Side-chain swaps in a minibinder against an Actinomycetes cupredoxin domain-containing protein

The target was a cupredoxin domain-containing protein from Actinomycetes.

Target sequence: MGLITMENFAFSPANPQVRPGEKITVVNKDSAAHTVTATEGNAFDTGSIPGGKSRTFTAPSKVGEYAFVCTFHPNMKGTLIVR

Starting binder: SNEEREAKKKKLREIIRQSEEYLAEVKRLMAAGSPEAAAPGMPAPADLDIMEATLRSLREQLRRL

In silico complex, binder last:
Amino acid sequence: MGLITMENFAFSPANPQVRPGEKITVVNKDSAAHTVTATEGNAFDTGSIPGGKSRTFTAPSKVGEYAFVCTFHPNMKGTLIVR
Amino acid sequence: SNEEREAKKKKLREIIRQSEEYLAEVKRLMAAGSPEAAAPGMPAPADLDIMEATLRSLREQLRRL
């Protein structure tokens, strides 16, 4: 089970590493809503996670590196490493 | 400490400024019918209200610091 924390308008870790198809829990510790959204294709998108809430998504089945952003805060970026 | 509080204010001001510029650009692209507005990683039209509400809340947080 992978974990991504969103706090202070940043992803922690910024470069999470998971196995193919692993479930990832995203915890939003900010009051602002955030997303975890792949910037290429439809690889993953949590949608809006309200402040103080959590959501789970499934990592891609294909090994690779997947850039992601919060769609609301353009400098809030990360890379999901699937290996 | 006062240094920590000033650092929080500075970061919050920068987040607010960036978010305002971004929201304006997203709205401009949507109004123009630009394909960039629908690109992966871009907010959906329904998200605009969420983004505006968040900006209001951030401005209030800054005012309280």

Every structure and binding effect described here was predicted by computation, not measured.

1. Swapping binder tyrosine 22 to threonine and proline 43 to asparagine reduced predicted binding relative to the starting design, the first parent. Tyr22, on helix 1, had hydrogen-bonded to the target's Thr71 backbone and rested against its Phe72 and Pro74, while loop residue Pro43 grazed target Thr71. Threonine probably lacked the ring's reach, but the variant could not be placed reliably and neither swap was isolated.

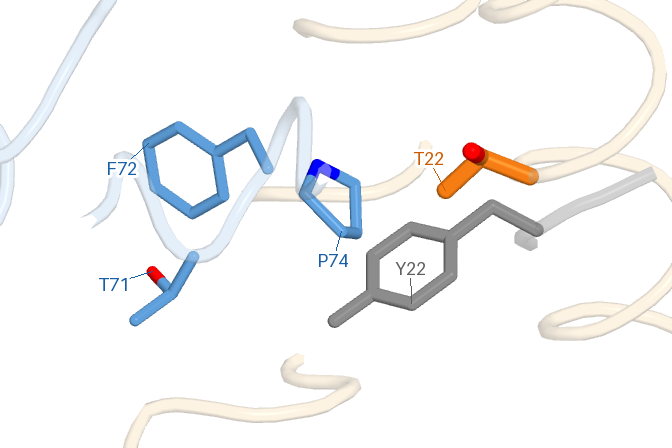
Tyrosine 22 to threonine, with the old side chain gray, the new one orange, and target Thr71, Phe72 and Pro74 blue. Here and below, any dashes link polar atoms that lie close in one sampled model; only those that persist from model to model count as bonds in the text.

2. With proline 40 to methionine, methionine 51 to alanine and leucine 58 to methionine on the binder, computed affinity decreased. In the parent, loop residue Pro40 met target Thr39, while Met51 and Leu58 on helix 2 met target Phe72 and Phe9, respectively. No dependable complex emerged, so lost hydrophobic packing at the small alanine was only one possible cause.

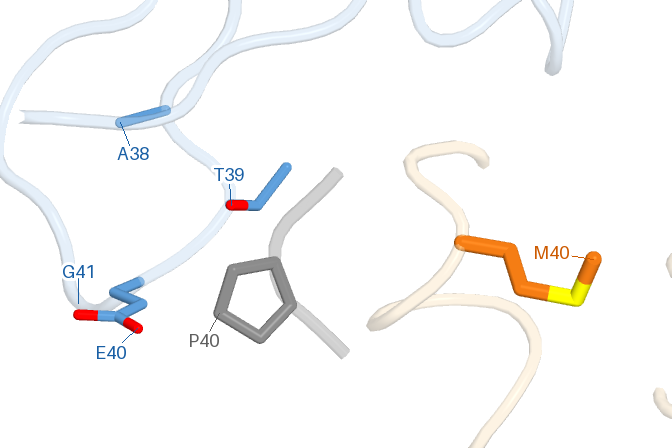
Proline 40 to methionine, overlaid on the parent's pose, near target Ala38, Thr39 and Glu40.

3. The predicted effect of methionine 42 to asparagine was weaker binding. This binder loop residue had only brushed target Thr71, and the variant's placement was uncertain, so the contacts did not explain the loss.

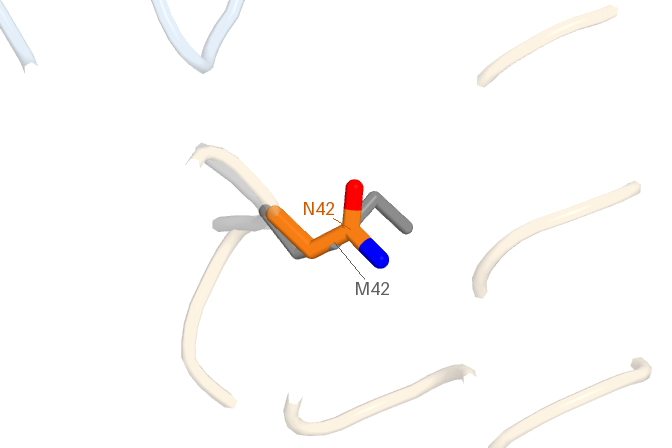
Methionine 42 to asparagine, with no target residue close enough to draw.

4. Swapping aspartate 47 to valine, leucine 58 to asparagine and glutamine 61 to tyrosine sharply reduced predicted binding. Along helix 2, Asp47 had lain against target Phe72, Leu58 had packed against target Phe9, and Gln61 had hydrogen-bonded to target Ser31. Disturbing all three may have been why no convincing binding mode was found.

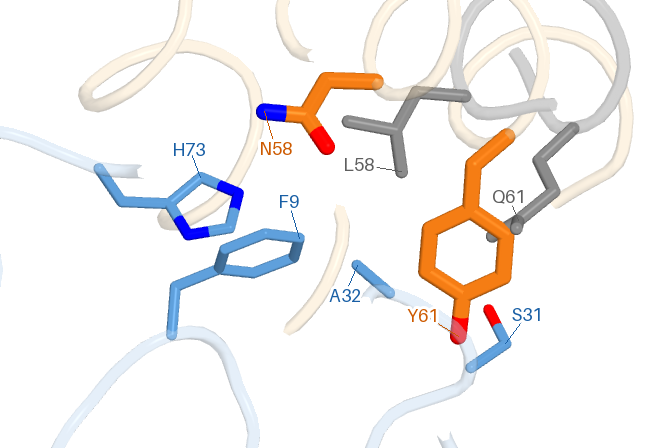
Leucine 58 to asparagine and glutamine 61 to tyrosine, near target Phe9, Ser31, Ala32 and His73.

5. With glycine 41 to arginine in the binder's loop, modelled affinity roughly matched the parent's. Where glycine had hardly reached the target, arginine packed against target Thr37 and hydrogen-bonded to the backbone of target Ala38 and Gly41. The hydrogen bond from binder Gln18 to target Asn75 disappeared, perhaps cancelling the gain. The parent stayed unchanged.

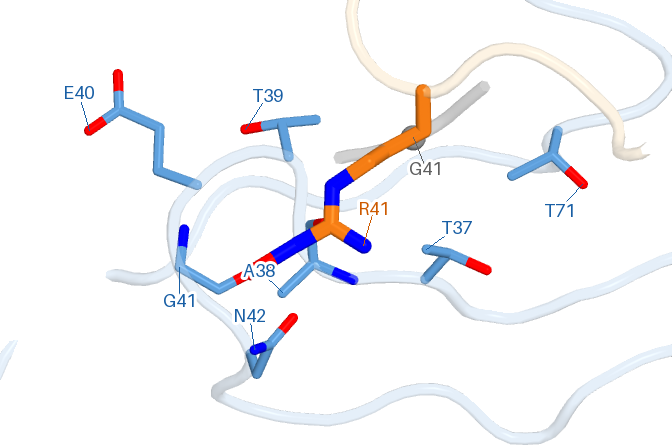
Binder glycine 41 to arginine, beside target Thr37 through Asn42 and Thr71.

6. The expected effect of threonine 54 to aspartate was much stronger binding. This helix 2 position kept its packing against target Ala32 and added a hydrogen bond to the backbone of target Ala33. A carboxylate is a good acceptor for an exposed backbone NH, which plausibly explained the gain. This variant became the parent.

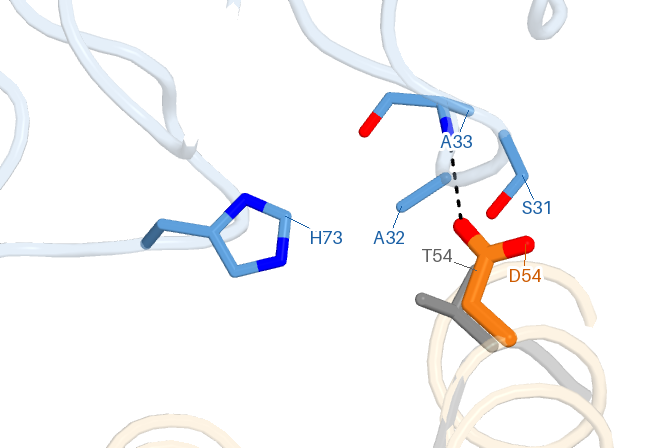
Threonine 54 to aspartate, with target Ser31, Ala32, Ala33 and His73.

7. Swapping tyrosine 22 to aspartate and isoleucine 50 to serine greatly reduced predicted binding. Both original residues, one from each helix, had leaned on target Phe72. Short polar replacements probably covered that ring poorly, though there was no trustworthy structure to confirm it.

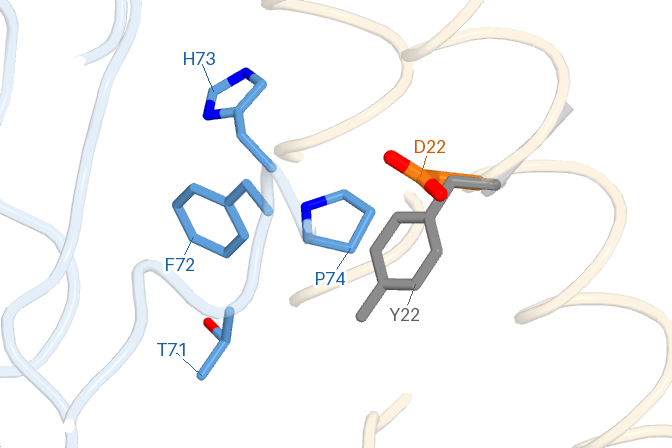
Tyrosine 22 to aspartate, overlaid on the parent's pose, with target Thr71 through Pro74.

8. With tyrosine 22 to asparagine alone, computed affinity fell below the parent's. Asparagine still touched target Pro74, but its hydrogen bond went to the backbone of target Phe72 instead of Thr71, and packing against Phe72 was lost. This suggested that a hydrogen bond could not stand in for the aromatic ring.

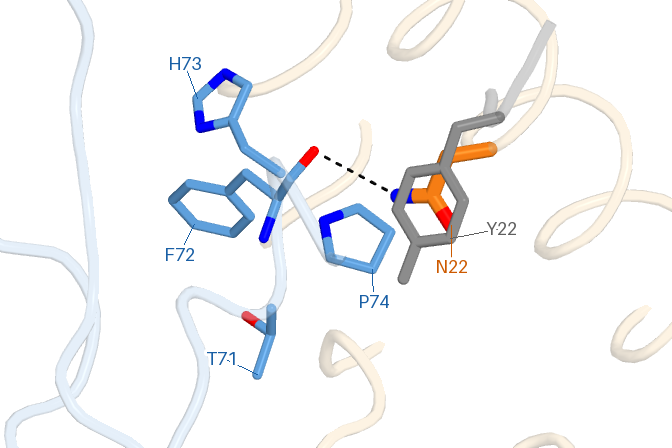
Tyrosine 22 to asparagine, with target Thr71 through Pro74.

9. The predicted effect of isoleucine 15 to proline and leucine 58 to valine was far weaker binding. Both positions still contacted target Phe9. Binder Leu12 joined them and Gln18 gained packing against target Asn75, while Ile50 left target Phe72. Proline may have strained helix 1, but valine's shorter reach could also have contributed.

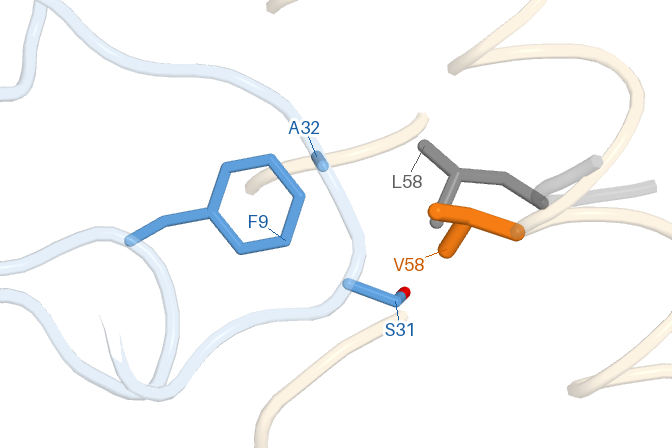
Leucine 58 to valine, with target Phe9, Ser31 and Ala32.

10. Swapping methionine 30 to isoleucine and glycine 41 to arginine improved predicted binding, and both swaps were carried forward. Position 30, on helix 1, had no lasting target contact before or after, and Arg41 only skimmed target Thr39, Val69 and Thr71. Binder Pro43 settled against target Phe72 as Ile50 left it, and Pro40 lost target Thr39. The loop may have reseated, but the contacts gave no clear explanation, and arginine alone had been about neutral in step 5.

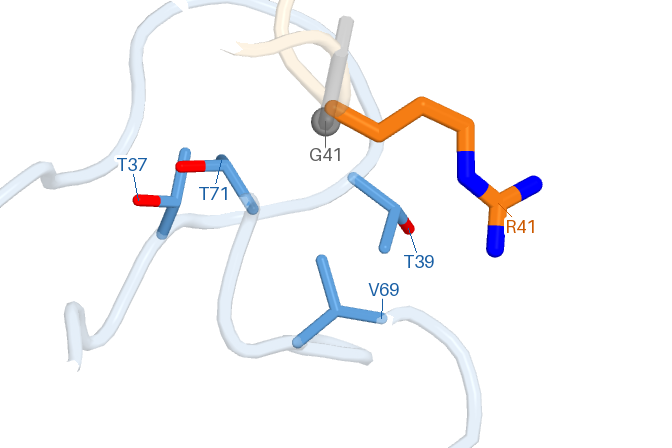
Glycine 41 to arginine, with target Thr37, Thr39, Val69 and Thr71.

11. With lysine 11 to phenylalanine, alanine 44 to lysine and aspartate 49 to proline, modelled affinity increased, giving a new parent. On helix 1, Lys11 had scarcely reached target Asn8, whereas Phe11 packed against both Asn8 and Phe9. In the loop, Lys44 formed a salt bridge with target Asp45 where alanine had made no steady contact. Position 49 stayed off the interface. The aromatic packing and the charge pair were both plausible contributors, but neither was tested alone.

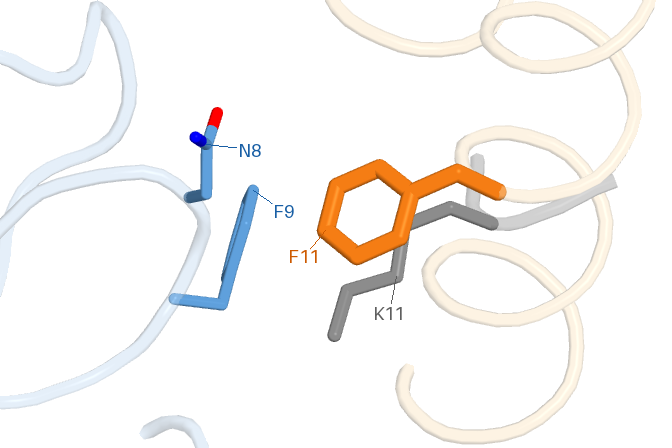
Lysine 11 to phenylalanine, with target Asn8 and Phe9.

12. The expected effect of methionine 42 to histidine, aspartate 47 to isoleucine and aspartate 54 to valine was much weaker binding. The variant had no reliable placement. Valine's side chain could not reproduce the hydrogen bond from Asp54 to target Ala33, a reasonable suspect, although the other swaps altered residues beside target Thr71 and Phe72.

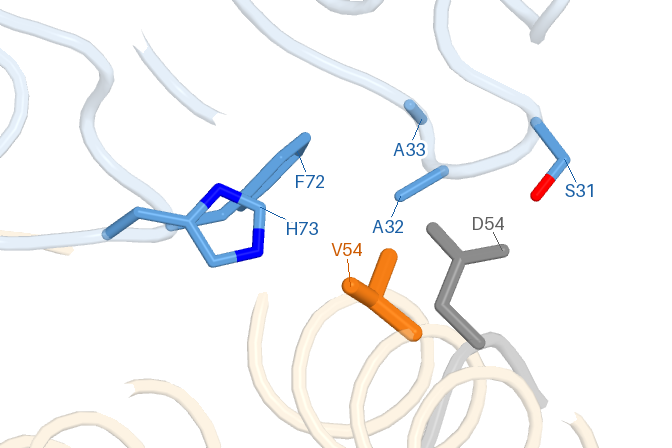
Aspartate 54 to valine, with target Ser31 through Ala33, Phe72 and His73.

13. Swapping lysine 44 to isoleucine, aspartate 47 to serine and aspartate 54 to asparagine cut predicted binding steeply. The salt bridge to target Asp45 vanished, Ser47 only grazed target Phe72, and binder Ile50 replaced Pro43 against that ring. Asn54 kept the hydrogen bond to target Ala33 and packed against Ala32 and Ala33, so that bond alone was apparently insufficient. The lost charges or the thinner packing could have been responsible.

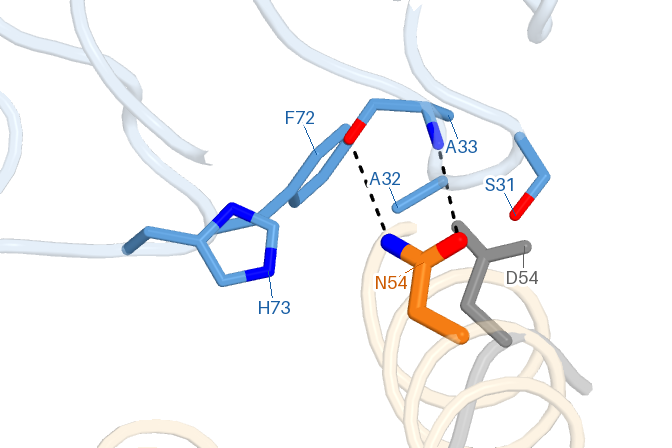
Aspartate 54 to asparagine, with target Ser31 through Ala33, Phe72 and His73.

14. With isoleucine 15 to arginine and methionine 42 to alanine, computed affinity dropped far below the parent's. Arg15 still lay against target Phe9, while Ala42 lost the slight contact with target Thr71. Binder Gln18, Pro43 and Lys44 also lost their respective interactions with target Asn75, Phe72 and Asp45, suggesting that the disturbance spread across the interface.

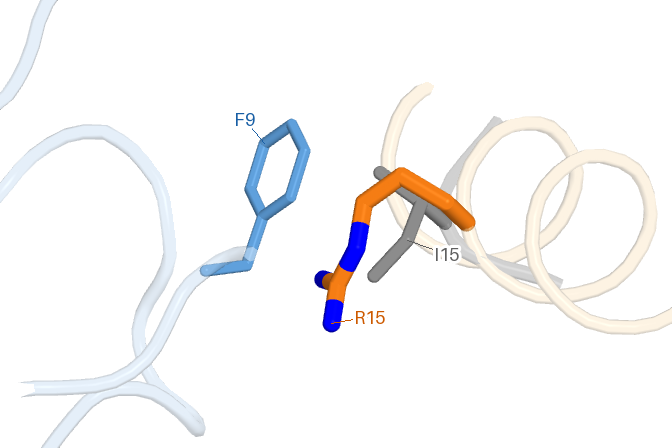
Isoleucine 15 to arginine, with target Phe9.

15. The predicted effect of isoleucine 15 to histidine and arginine 41 to asparagine was weaker binding. His15 stayed against target Phe9 and Asn41 kept the same glancing contacts, but binder Gln18 again lost its hydrogen bond to target Asn75. Isoleucine may have suited Phe9 better than the more polar histidine did, though the paired swap left that unsettled.

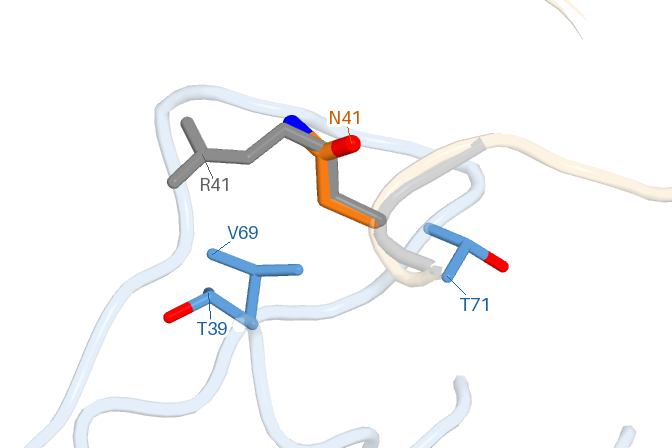
Arginine 41 to asparagine, with target Thr39, Val69 and Thr71.

16. Swapping aspartate 54 to tyrosine and glutamine 61 to asparagine greatly reduced predicted binding. The parent's residues had hydrogen-bonded to target Ala33 and Ser31, respectively. Tyrosine was perhaps too bulky and asparagine too short to preserve those bonds, but no credible complex was available to check.

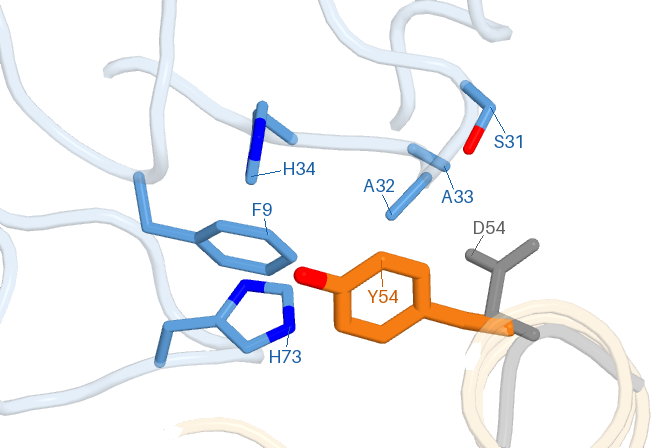
Aspartate 54 to tyrosine, overlaid on the parent's pose, with target Phe9, Ser31 through His34 and His73.

The best design came from step 11. It carried Phe11, Ile30, Arg41, Lys44, Pro49 and Asp54, had a confidently modelled interface, and was predicted to bind far better than the start.

Final binder: SNEEREAKKKFLREIIRQSEEYLAEVKRLIAAGSPEAAAPRMPKPADLPIMEADLRSLREQLRRL

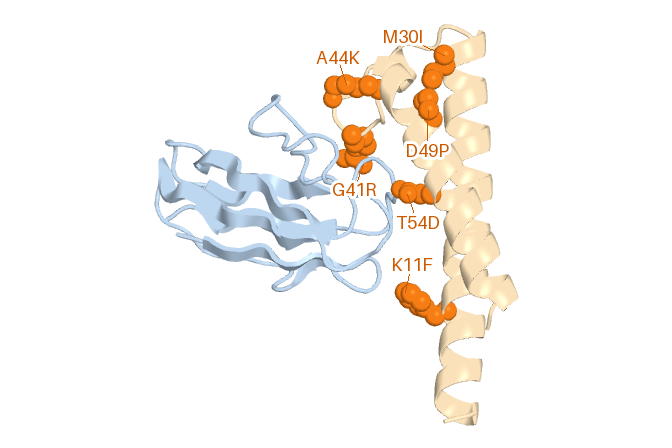
The final complex, with the target pale blue, the binder pale orange and side chains that differ from the start as orange spheres.

Overall, the predictions favored covering two target phenylalanines. Target Phe9 took the binder's hydrophobic Phe11, Ile15 and Leu58, while target Phe72 took Tyr22, Pro43, Asp47 and Met51. Around them, binder Asp54, Gln18 and Gln61 hydrogen-bonded to target Ala33, Asn75 and Ser31, respectively, and Lys44 supplied a positive charge opposite target Asp45.

Single swaps gave the clearest preferences: a short carboxylate at binder position 54, aromatic tyrosine at 22, and methionine over asparagine at 42. The predictions argued against small polar residues at 22. With less certainty, because the swaps came in groups, they also disfavored proline or polar residues at 15, hydrophobic or bulky residues at 54, losing the charge at 44, and trimming the side chains around either target phenylalanine.